# Reading the Phe40 loop: a nanobody against a STAS domain protein

Phe40 is the most distinctive residue of this site. It is a bulky aromatic ring carried on a loop of the target, between Gly38-Pro39 and Pro41-Pro42. The target is a STAS domain-containing protein from Actinomycetota, and the binder is a nanobody whose residues were numbered sequentially along the chain shown.

Target sequence: MNVIESAIGGVPLVVVEGDLDYSSKQEARDAVGEIFQGPFPPTSLLFDLTDCTFLDSGGLGVLLYALAQLPDHGWLGIIGASAGTNRVLTYTGFLDHERVRFFSSRSDAAATLAREKKLLQTRDRERMK

Starting binder sequence: QVQLQESGGGLVQAGGSLTLSCAVSGLTGPPNTTGWFRQAPGKEREFVAAIRSSGGRTYYTDSVKGRFTISRDNAKNTVFLQMNSLKPEDTAVYYCAAYQAILDTRTNRLYDIYYWGQGTQVTVSS

Predicted complex (target, then binder):
Amino acid sequence: MNVIESAIGGVPLVVVEGDLDYSSKQEARDAVGEIFQGPFPPTSLLFDLTDCTFLDSGGLGVLLYALAQLPDHGWLGIIGASAGTNRVLTYTGFLDHERVRFFSSRSDAAATLAREKKLLQTRDRERMK
Amino acid sequence: QVQLQESGGGLVQAGGSLTLSCAVSGLTGPPNTTGWFRQAPGKEREFVAAIRSSGGRTYYTDSVKGRFTISRDNAKNTVFLQMNSLKPEDTAVYYCAAYQAILDTRTNRLYDIYYWGQGTQVTVSS
Repeated sequence: MNVIESAIGGVPLVVVEGDLDYSSKQEARDAVGEIFQGPFPPTSLLFDLTDCTFLDSGGLGVLLYALAQLPDHGWLGIIGASAGTNRVLTYTGFLDHERVRFFSSRSDAAATLAREKKLLQTRDRERMK
Repeated sequence: QVQLQESGGGLVQAGGSLTLSCAVSGLTGPPNTTGWFRQAPGKEREFVAAIRSSGGRTYYTDSVKGRFTISRDNAKNTVFLQMNSLKPEDTAVYYCAAYQAILDTRTNRLYDIYYWGQGTQVTVSS
């Protein structure tokens, strides 16, 4: 299992390649922990599970840990997933959590976030009047 | 509209000192964190120092610890970077950055918004 850290639209991105399970969860959990230690702790986090080949309850625990690190009104985004991984997320109800978001691709996430940030800045200027 | 205005850059001899300042205007509240990044020619932008508005906690990259001090004047919404014992390796364009977490009340979601200044050149000659 490989964990690669990056960013989309200013949101930290954890890319999972291979299995996210009991045997691999510590590496992923450590990557999440490091993201929150700096001067700019994020209020949102993305996981790209497109190339995640297997997800069990241990791996789901990493996603729950990430969600717990985020502040109130912070959110966790899931990008893509194999049909098998997506069935696990759906069956467990993880994607129904109010602070969890789904994106079909990295480009979908980037476009959505750019649009939302633009709208937020427009509304903020209007409220200042 | 949010503006970050850097000043204080220039040419200085090795071992010398400079003070950079960053005035933040146009925010509807204080930024959560304000800080400095730098970019030398041919290199990627790197973190230098930051100060949180709540509690005033400061952060420094290892290469500047003990030489640089970041501080804030809350009355003027201005952040300063005191740079002492400057080295040629400190030569770079220095960028002020401000971070603000903003709640979108329609969706109840937080967004991390970053603002950047235009940069100020610091050149340290040997």

In the starting model, the binder surrounded Phe40 with Thr33 from CDR1, Phe37 and Phe47 from the framework, Ala50 from CDR2, and Tyr99 and Tyr114 from CDR3. The rest of the long CDR3 reached two other areas: the loop around the target's His73, and a helix bearing Glu116, Leu119, Leu120 and Arg123. None of these proteins was made or tested; structures and outcomes alike were computed. Each candidate below was compared with the parent sequence, meaning the best design up to that point.

## Tyrosine in place of Asp104

Asp104, in CDR3, lay over the target's helix, where it touched Leu120 and formed a salt bridge with Arg123. The mutation exchanged its negative charge for a large aromatic ring.

Relative to the parent sequence, predicted binding persisted essentially unchanged, and the parent was kept. Tyr104 packed against both Leu120 and Arg123. The added contact surface may have made up for the lost salt bridge.

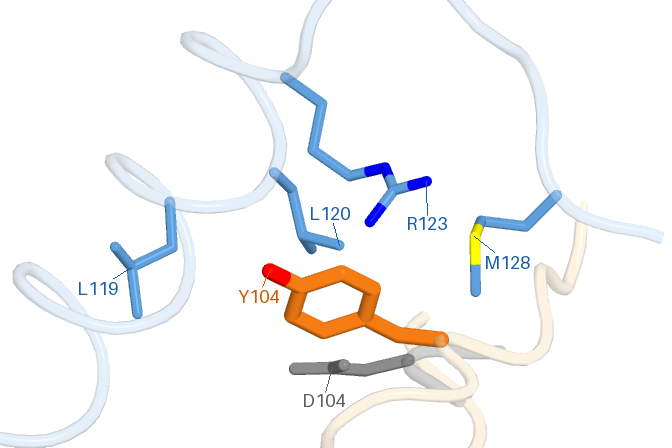
Close-up of tyrosine (orange) in place of Asp104 (gray), with the target's Leu119, Leu120 and Arg123 in blue. Throughout, dashed lines are the polar contacts of just the one model drawn; the text follows the consensus of the predictions, so the two can differ.

## Valine in place of Leu110

Leu110, also in CDR3, packed against the target's Thr43, Pro71 and His73. Its backbone hydrogen-bonded to the backbone of His73 and also to Trp75. Valine is likewise hydrophobic, but shorter.

With valine in place, the binder was predicted to underperform the parent sequence, which therefore stood. Val110 kept Thr43, His73 and the backbone pairing with His73, but lost Pro71 and the hydrogen bond to Trp75. The shorter side chain probably filled this area less well.

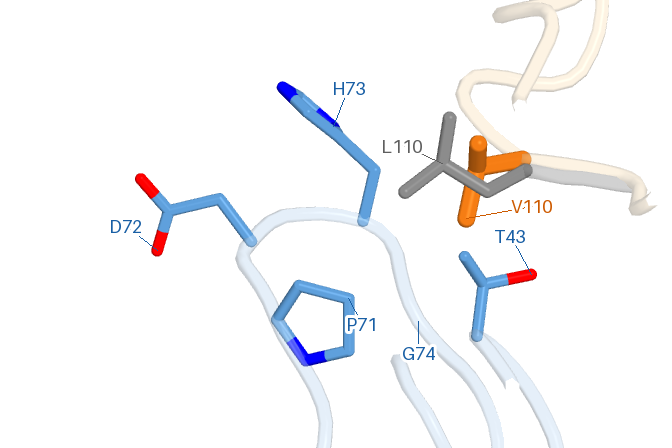
Close-up of valine in place of Leu110, with the target's Thr43, Pro71, His73 and Gly74.

## Valine in place of Ile113

Ile113 sat near the end of CDR3 and had no steady contact with the target. The mutation trimmed it slightly and left its hydrophobic character intact.

In terms of binding the target, valine presumably made the binder about on par with the parent sequence, so the mutation was not carried forward. Val113 made no steady contact either. Nearby, Tyr111 lost its packing on the target's Lys117, apparently without much cost.

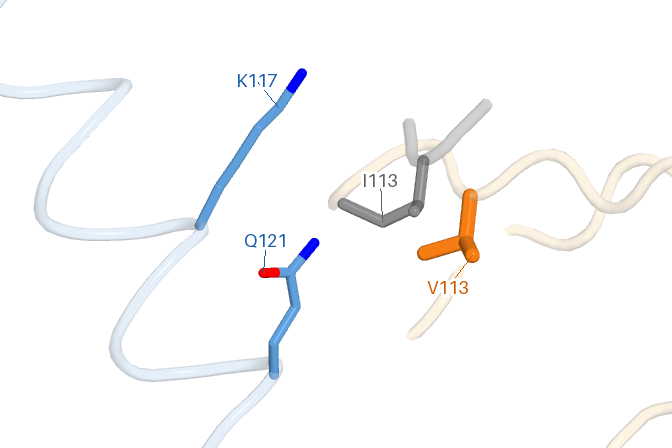
Close-up of valine in place of Ile113, with the target's Lys117 and Gln121.

## Glutamate in place of Tyr111

Tyr111 in CDR3 hydrogen-bonded to the target's Glu116 and packed against Glu116, Lys117 and Leu120. The mutation replaced an aromatic side chain with a negatively charged one.

Once glutamate was introduced, binding was expected to decrease sharply relative to the parent sequence, which was retained. The model no longer placed the binder reliably on the target, so there were no new contacts to interpret. A likely reason is charge: the mutation set a second acid beside Glu116 and removed the aromatic ring.

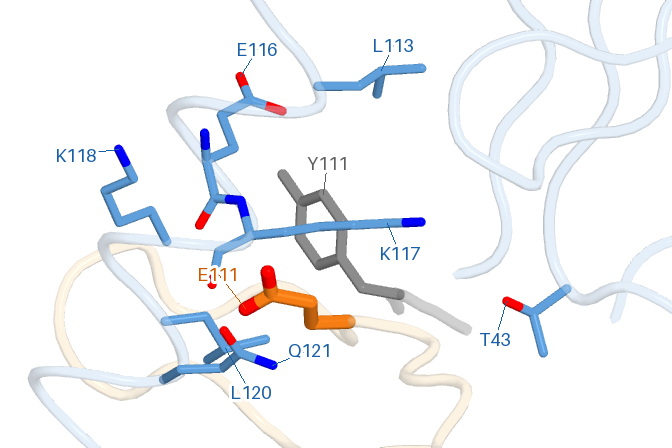
Glutamate in place of Tyr111, laid onto the earlier design's pose, with the target's Glu116, Lys117 and Leu120.

## Tyrosine in place of Arg109

Arg109 in CDR3 formed a salt bridge with the target's Glu116 and packed against Trp75 and Arg101, although Arg101 carries the same charge. Tyrosine removed both the attraction and the repulsion.

The prediction for this candidate was binding at about the level of the parent sequence, and the parent remained in place. Tyr109 hydrogen-bonded to Glu116 and packed on Leu120. Elsewhere, Arg57 gained a hydrogen bond to the backbone of the target's Gln37, while Ala50 lost Phe40 and Asp104 lost Leu120. The new polar contact with Glu116 may have offset the missing salt bridge.

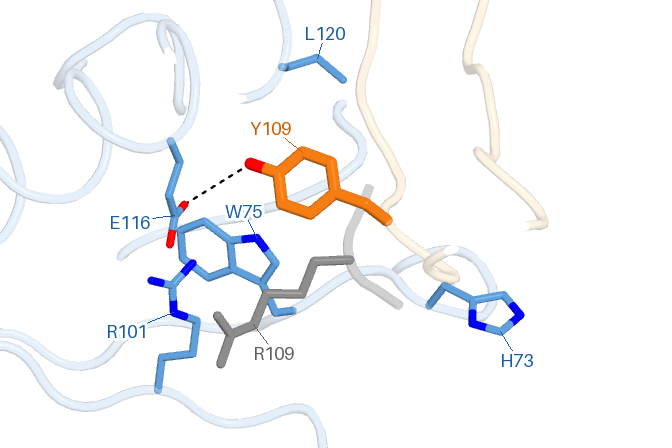
Close-up of tyrosine in place of Arg109, with the target's Trp75, Arg101, Glu116 and Leu120.

## Glutamate in place of Asp112

Asp112 in CDR3 packed against the target's Pro42 and Thr43, and its side chain hydrogen-bonded to both the backbone and the side chain of Thr43. Glutamate has the same charge on a longer side chain.

With glutamate in place, the binder was predicted to fall far short of the parent sequence, which was kept. Again, the model gave no dependable placement on the target. Since the charge was unchanged, the extra length is the likely culprit, as it may not have fitted the close arrangement around Thr43.

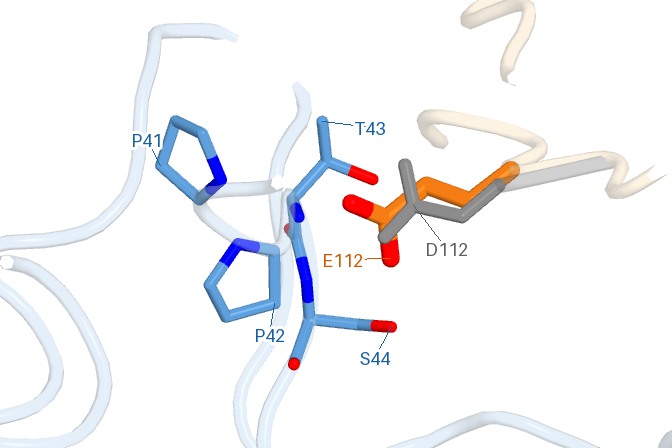
Glutamate in place of Asp112, laid onto the earlier design's pose, with the target's Pro42 and Thr43.

## Leucine in place of Asp104

This mutation returned to position 104, where the parent still had the aspartate that touched the target's Leu120 and paired with Arg123. Leucine offered a greasy, uncharged side chain instead.

In terms of binding the target, leucine presumably made the binder superior to the parent sequence, and it was carried forward. Leu104 packed on the target's Leu119, Leu120 and Arg123. Ile113 now reached Leu120, and the binder's Arg106 no longer sat close to the like-charged Arg123. An aliphatic side chain probably suited the paired leucines, at the price of the salt bridge.

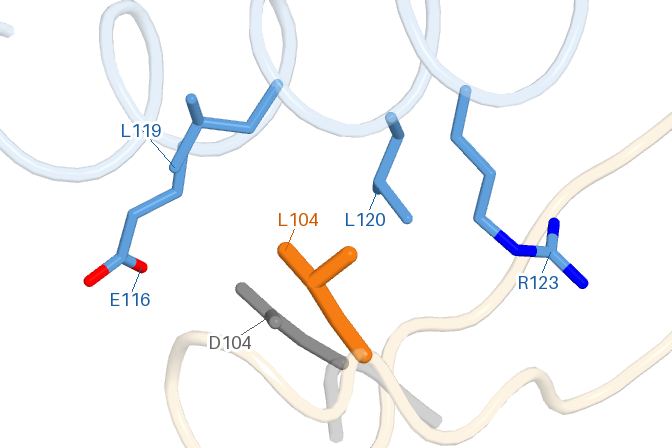
Close-up of leucine in place of Asp104, with the target's Leu119, Leu120 and Arg123.

## Serine in place of Arg106

In the new parent, Arg106 of CDR3 packed on the target's Leu119. Serine removed its charge and most of its bulk.

Once serine was introduced, binding was expected to stay roughly level with the parent sequence, so the arginine remained. Ser106 made only slight contact with Leu119, and Ala50 lost its packing on Pro39. The arginine's contact was probably a minor one.

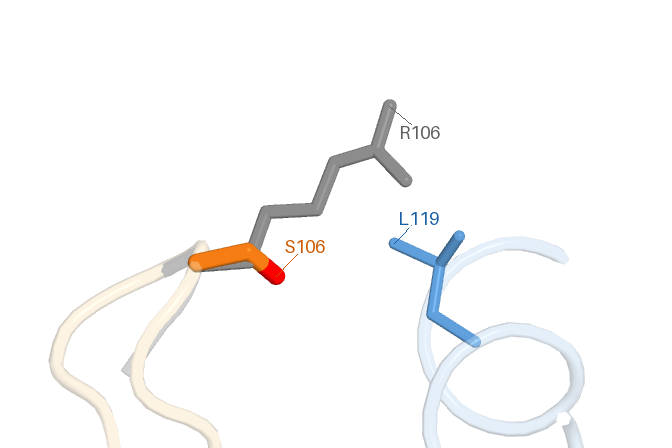
Close-up of serine in place of Arg106, with the target's Leu119.

## Proline in place of Tyr59

Tyr59 in CDR2 packed against the target's Gly38 and Pro39, just before Phe40. Proline is smaller, with neither the aromatic ring nor the hydroxyl.

Predicted binding deteriorated relative to the parent sequence, which was left as it was. Pro59 still packed on Pro39 but lost Gly38. Thr33 lost both its packing on Pro39 and its hydrogen bond to that residue's backbone, and Ala50 also lost Pro39. The smaller side chain probably covered this stretch of loop poorly.

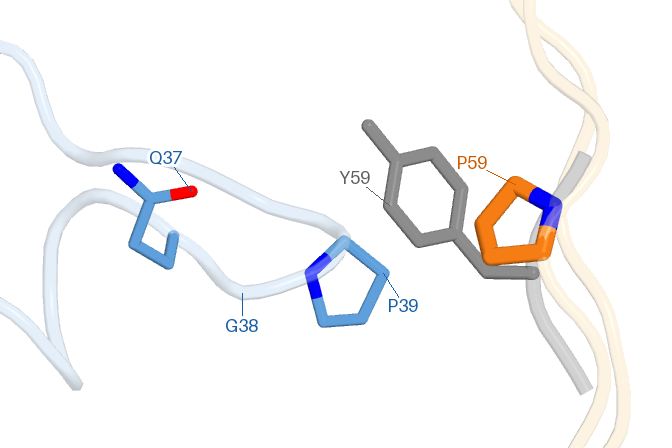
Close-up of proline in place of Tyr59, with the target's Gln37, Gly38 and Pro39.

## Methionine in place of Ile102

Ile102 in CDR3 packed on the target's Arg123 in the current parent. Methionine kept the hydrophobic character on a longer, unbranched side chain.

With methionine in place, the binder was predicted to match the parent sequence closely, and the mutation was set aside. Met102 only grazed Leu120. Nearby, Thr105 gained a hydrogen bond to Arg123 and Thr107 packed on Glu116, which may have balanced the weaker contact at position 102.

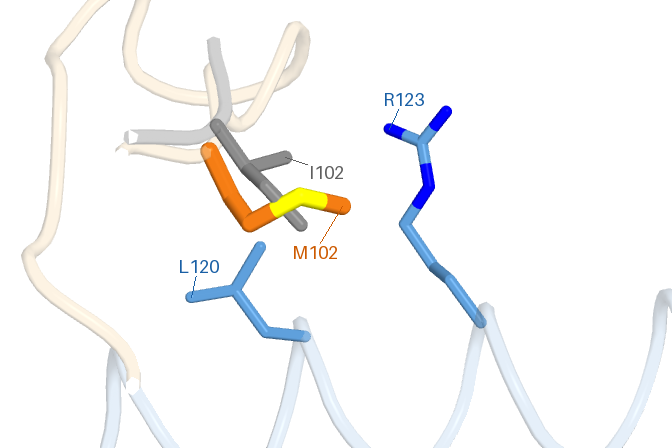
Close-up of methionine in place of Ile102, with the target's Leu120 and Arg123.

## Alanine in place of Tyr59

Position 59 was tested again, with Tyr59 still packed on the target's Gly38 and Pro39. Alanine cut the side chain back to a single methyl group.

In terms of binding the target, alanine presumably made the binder inferior to the parent sequence, so the tyrosine stayed. Ala59 had only a faint contact with Pro39. As with proline, Thr33 lost its contacts with Pro39, and so did Ala50. Both results fit a need for a large side chain here.

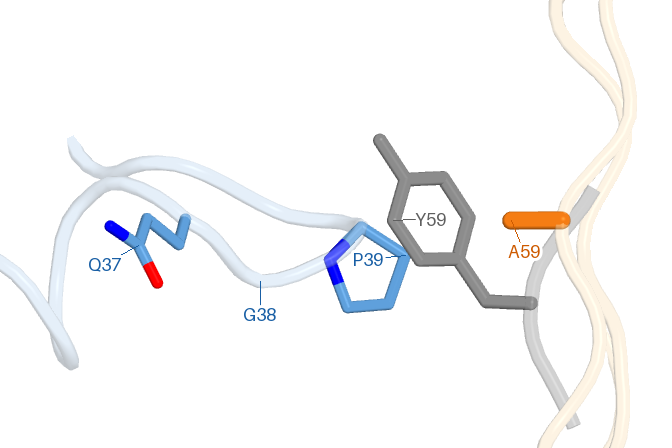
Close-up of alanine in place of Tyr59, with the target's Gln37, Gly38 and Pro39.

## Serine in place of Thr33

Thr33 in CDR1 packed on the target's Pro39 and Phe40, and its side chain hydrogen-bonded to the backbone of Pro39. Serine kept the hydroxyl and dropped one methyl group.

Once serine was introduced, binding was expected to increase relative to the parent sequence, and the mutation was adopted. Ser33 kept the hydrogen bond and its packing on Phe40. Arg52 gained a hydrogen bond to the backbone of Phe36, and Tyr59 gained them to the backbones of Gln37 and Gly38. The smaller side chain may have let the neighboring CDR2 residues settle closer to the loop.

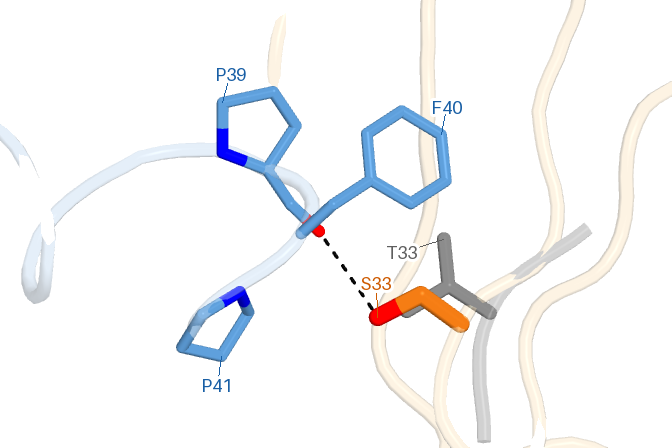
Close-up of serine in place of Thr33, with the target's Pro39 and Phe40.

## Glutamine in place of Tyr99

Tyr99, at the start of CDR3, packed on the target's Phe40, and its side chain hydrogen-bonded to the backbone of Pro41. Glutamine is polar and not aromatic, but can also form hydrogen bonds.

Relative to the parent sequence, predicted binding improved, and glutamine was carried forward. Gln99 reproduced both contacts, while Tyr114 regained its packing on Phe40. That is the only visible gain, and the contacts do not fully explain the result.

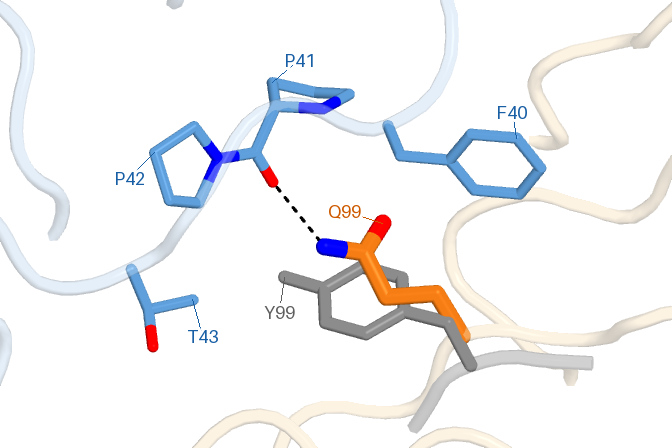
Close-up of glutamine in place of Tyr99, with the target's Phe40 and Pro41.

## Methionine in place of Leu110

Leu110 now packed on the target's Thr43, Pro71, His73 and Gly74, with its backbone bonded to His73 and Trp75. Methionine was a longer, more flexible hydrophobic replacement.

With methionine in place, the binder was predicted to perform about as well as the parent sequence, and leucine was retained. Met110 lost Pro71 but kept the other packing and both backbone partners. Its hydrophobic length was probably an adequate substitute, unlike the shorter valine.

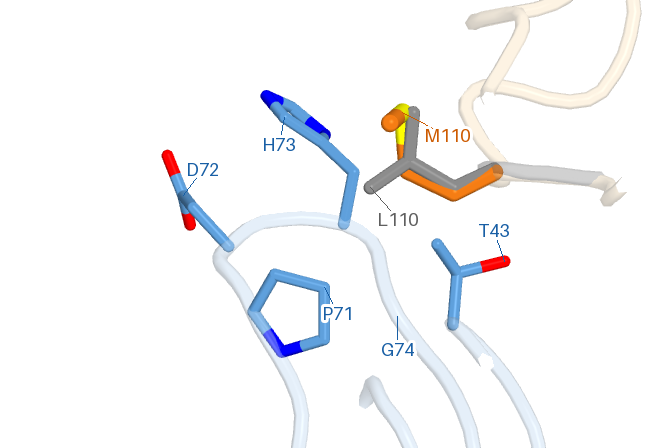
Close-up of methionine in place of Leu110, with the target's Thr43, Pro71, His73 and Gly74.

## Threonine in place of Arg52

Arg52 in CDR2 packed on the target's Pro41, and its side chain hydrogen-bonded to the backbones of Phe36 and Gly38. Threonine is much shorter and uncharged.

In terms of binding the target, threonine presumably made the binder inferior to the parent sequence, so the arginine was kept. Thr52 made only marginal contact with Pro39. Hydrogen bonds from Arg57 and Tyr59 to Gln37 disappeared too. The short side chain probably could not replace the arginine's reach.

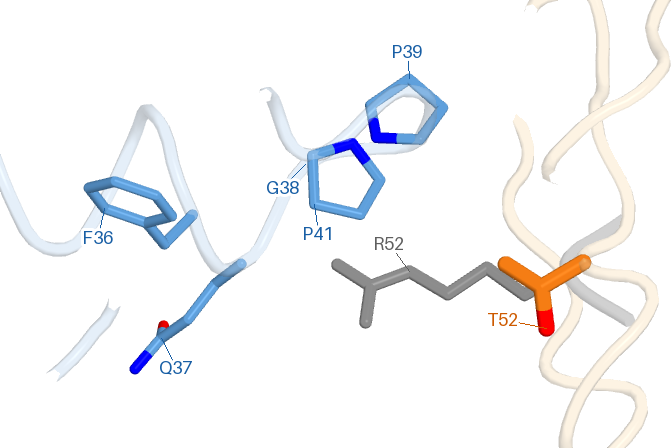
Close-up of threonine in place of Arg52, with the target's Phe36, Gly38, Pro39 and Pro41.

## Leucine in place of Arg57

Arg57 in CDR2 made a hydrogen bond to the target's Gln37. Leucine could not form that bond through its side chain.

Once leucine was introduced, binding was expected to stay about level with the parent sequence, which went unaltered. Leu57 had no steady contact with the target, and Tyr59 lost its packing on Gln37. The hydrogen bond was probably worth little by itself.

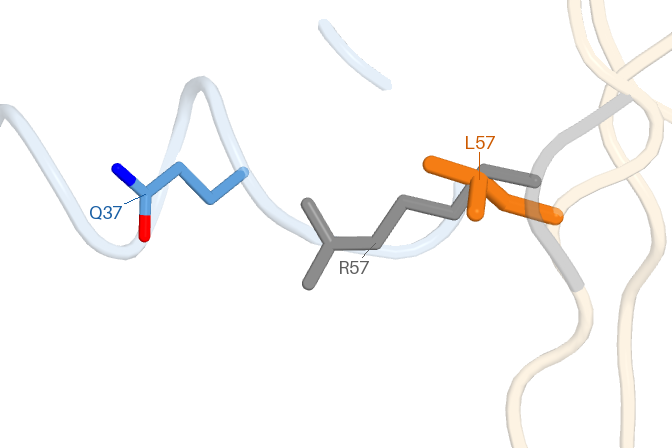
Close-up of leucine in place of Arg57, with the target's Gln37.

## The final sequence

The overall best was the parent sequence that carried Leu104, Ser33 and Gln99. It was predicted to bind far better than the starting design, with a confidently modelled interface.

Final binder sequence: QVQLQESGGGLVQAGGSLTLSCAVSGLTGPPNSTGWFRQAPGKEREFVAAIRSSGGRTYYTDSVKGRFTISRDNAKNTVFLQMNSLKPEDTAVYYCAAQQAILLTRTNRLYDIYYWGQGTQVTVSS

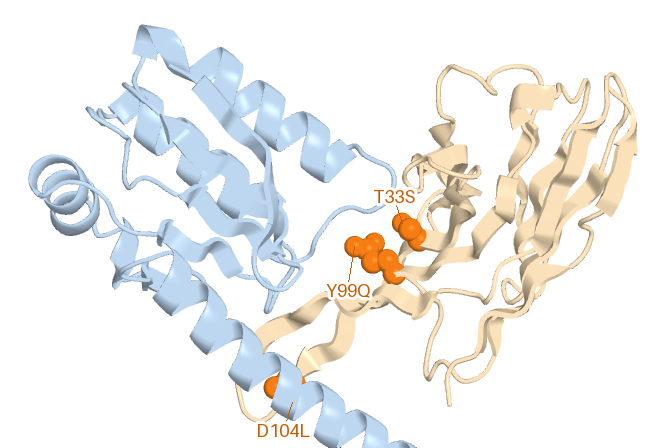
The whole final complex, with the target in pale blue, the binder in pale orange and the side chains that differ from the start as orange spheres.

## What this target wants from a binder

Around the target's Phe40 loop, the predictions favored a small hydroxyl side chain at position 33, with serine ahead of threonine. They favored tyrosine at 59 over proline or alanine, and a long, hydrogen-bonding arginine at 52 over threonine. At 99, glutamine ranked above tyrosine, though the reason remained unclear.

Near Thr43 and His73, position 110 appeared to need a hydrophobic side chain of sufficient length: leucine and methionine ranked alike, and valine fell behind. Position 112 favored aspartate strongly over the longer glutamate.

Along the target's helix, leucine at 104 suited Leu119 and Leu120 better than aspartate or tyrosine did. Tyrosine at 111 was strongly favored over glutamate, which would sit beside the target's Glu116. Positions 57, 102, 106, 109 and 113 tolerated the single replacements tried, which does not show that they would accept anything.

The predictions therefore advise against adding an acid beside Glu116, lengthening the acid at Thr43, or shrinking the side chains at 52, 59 and 110.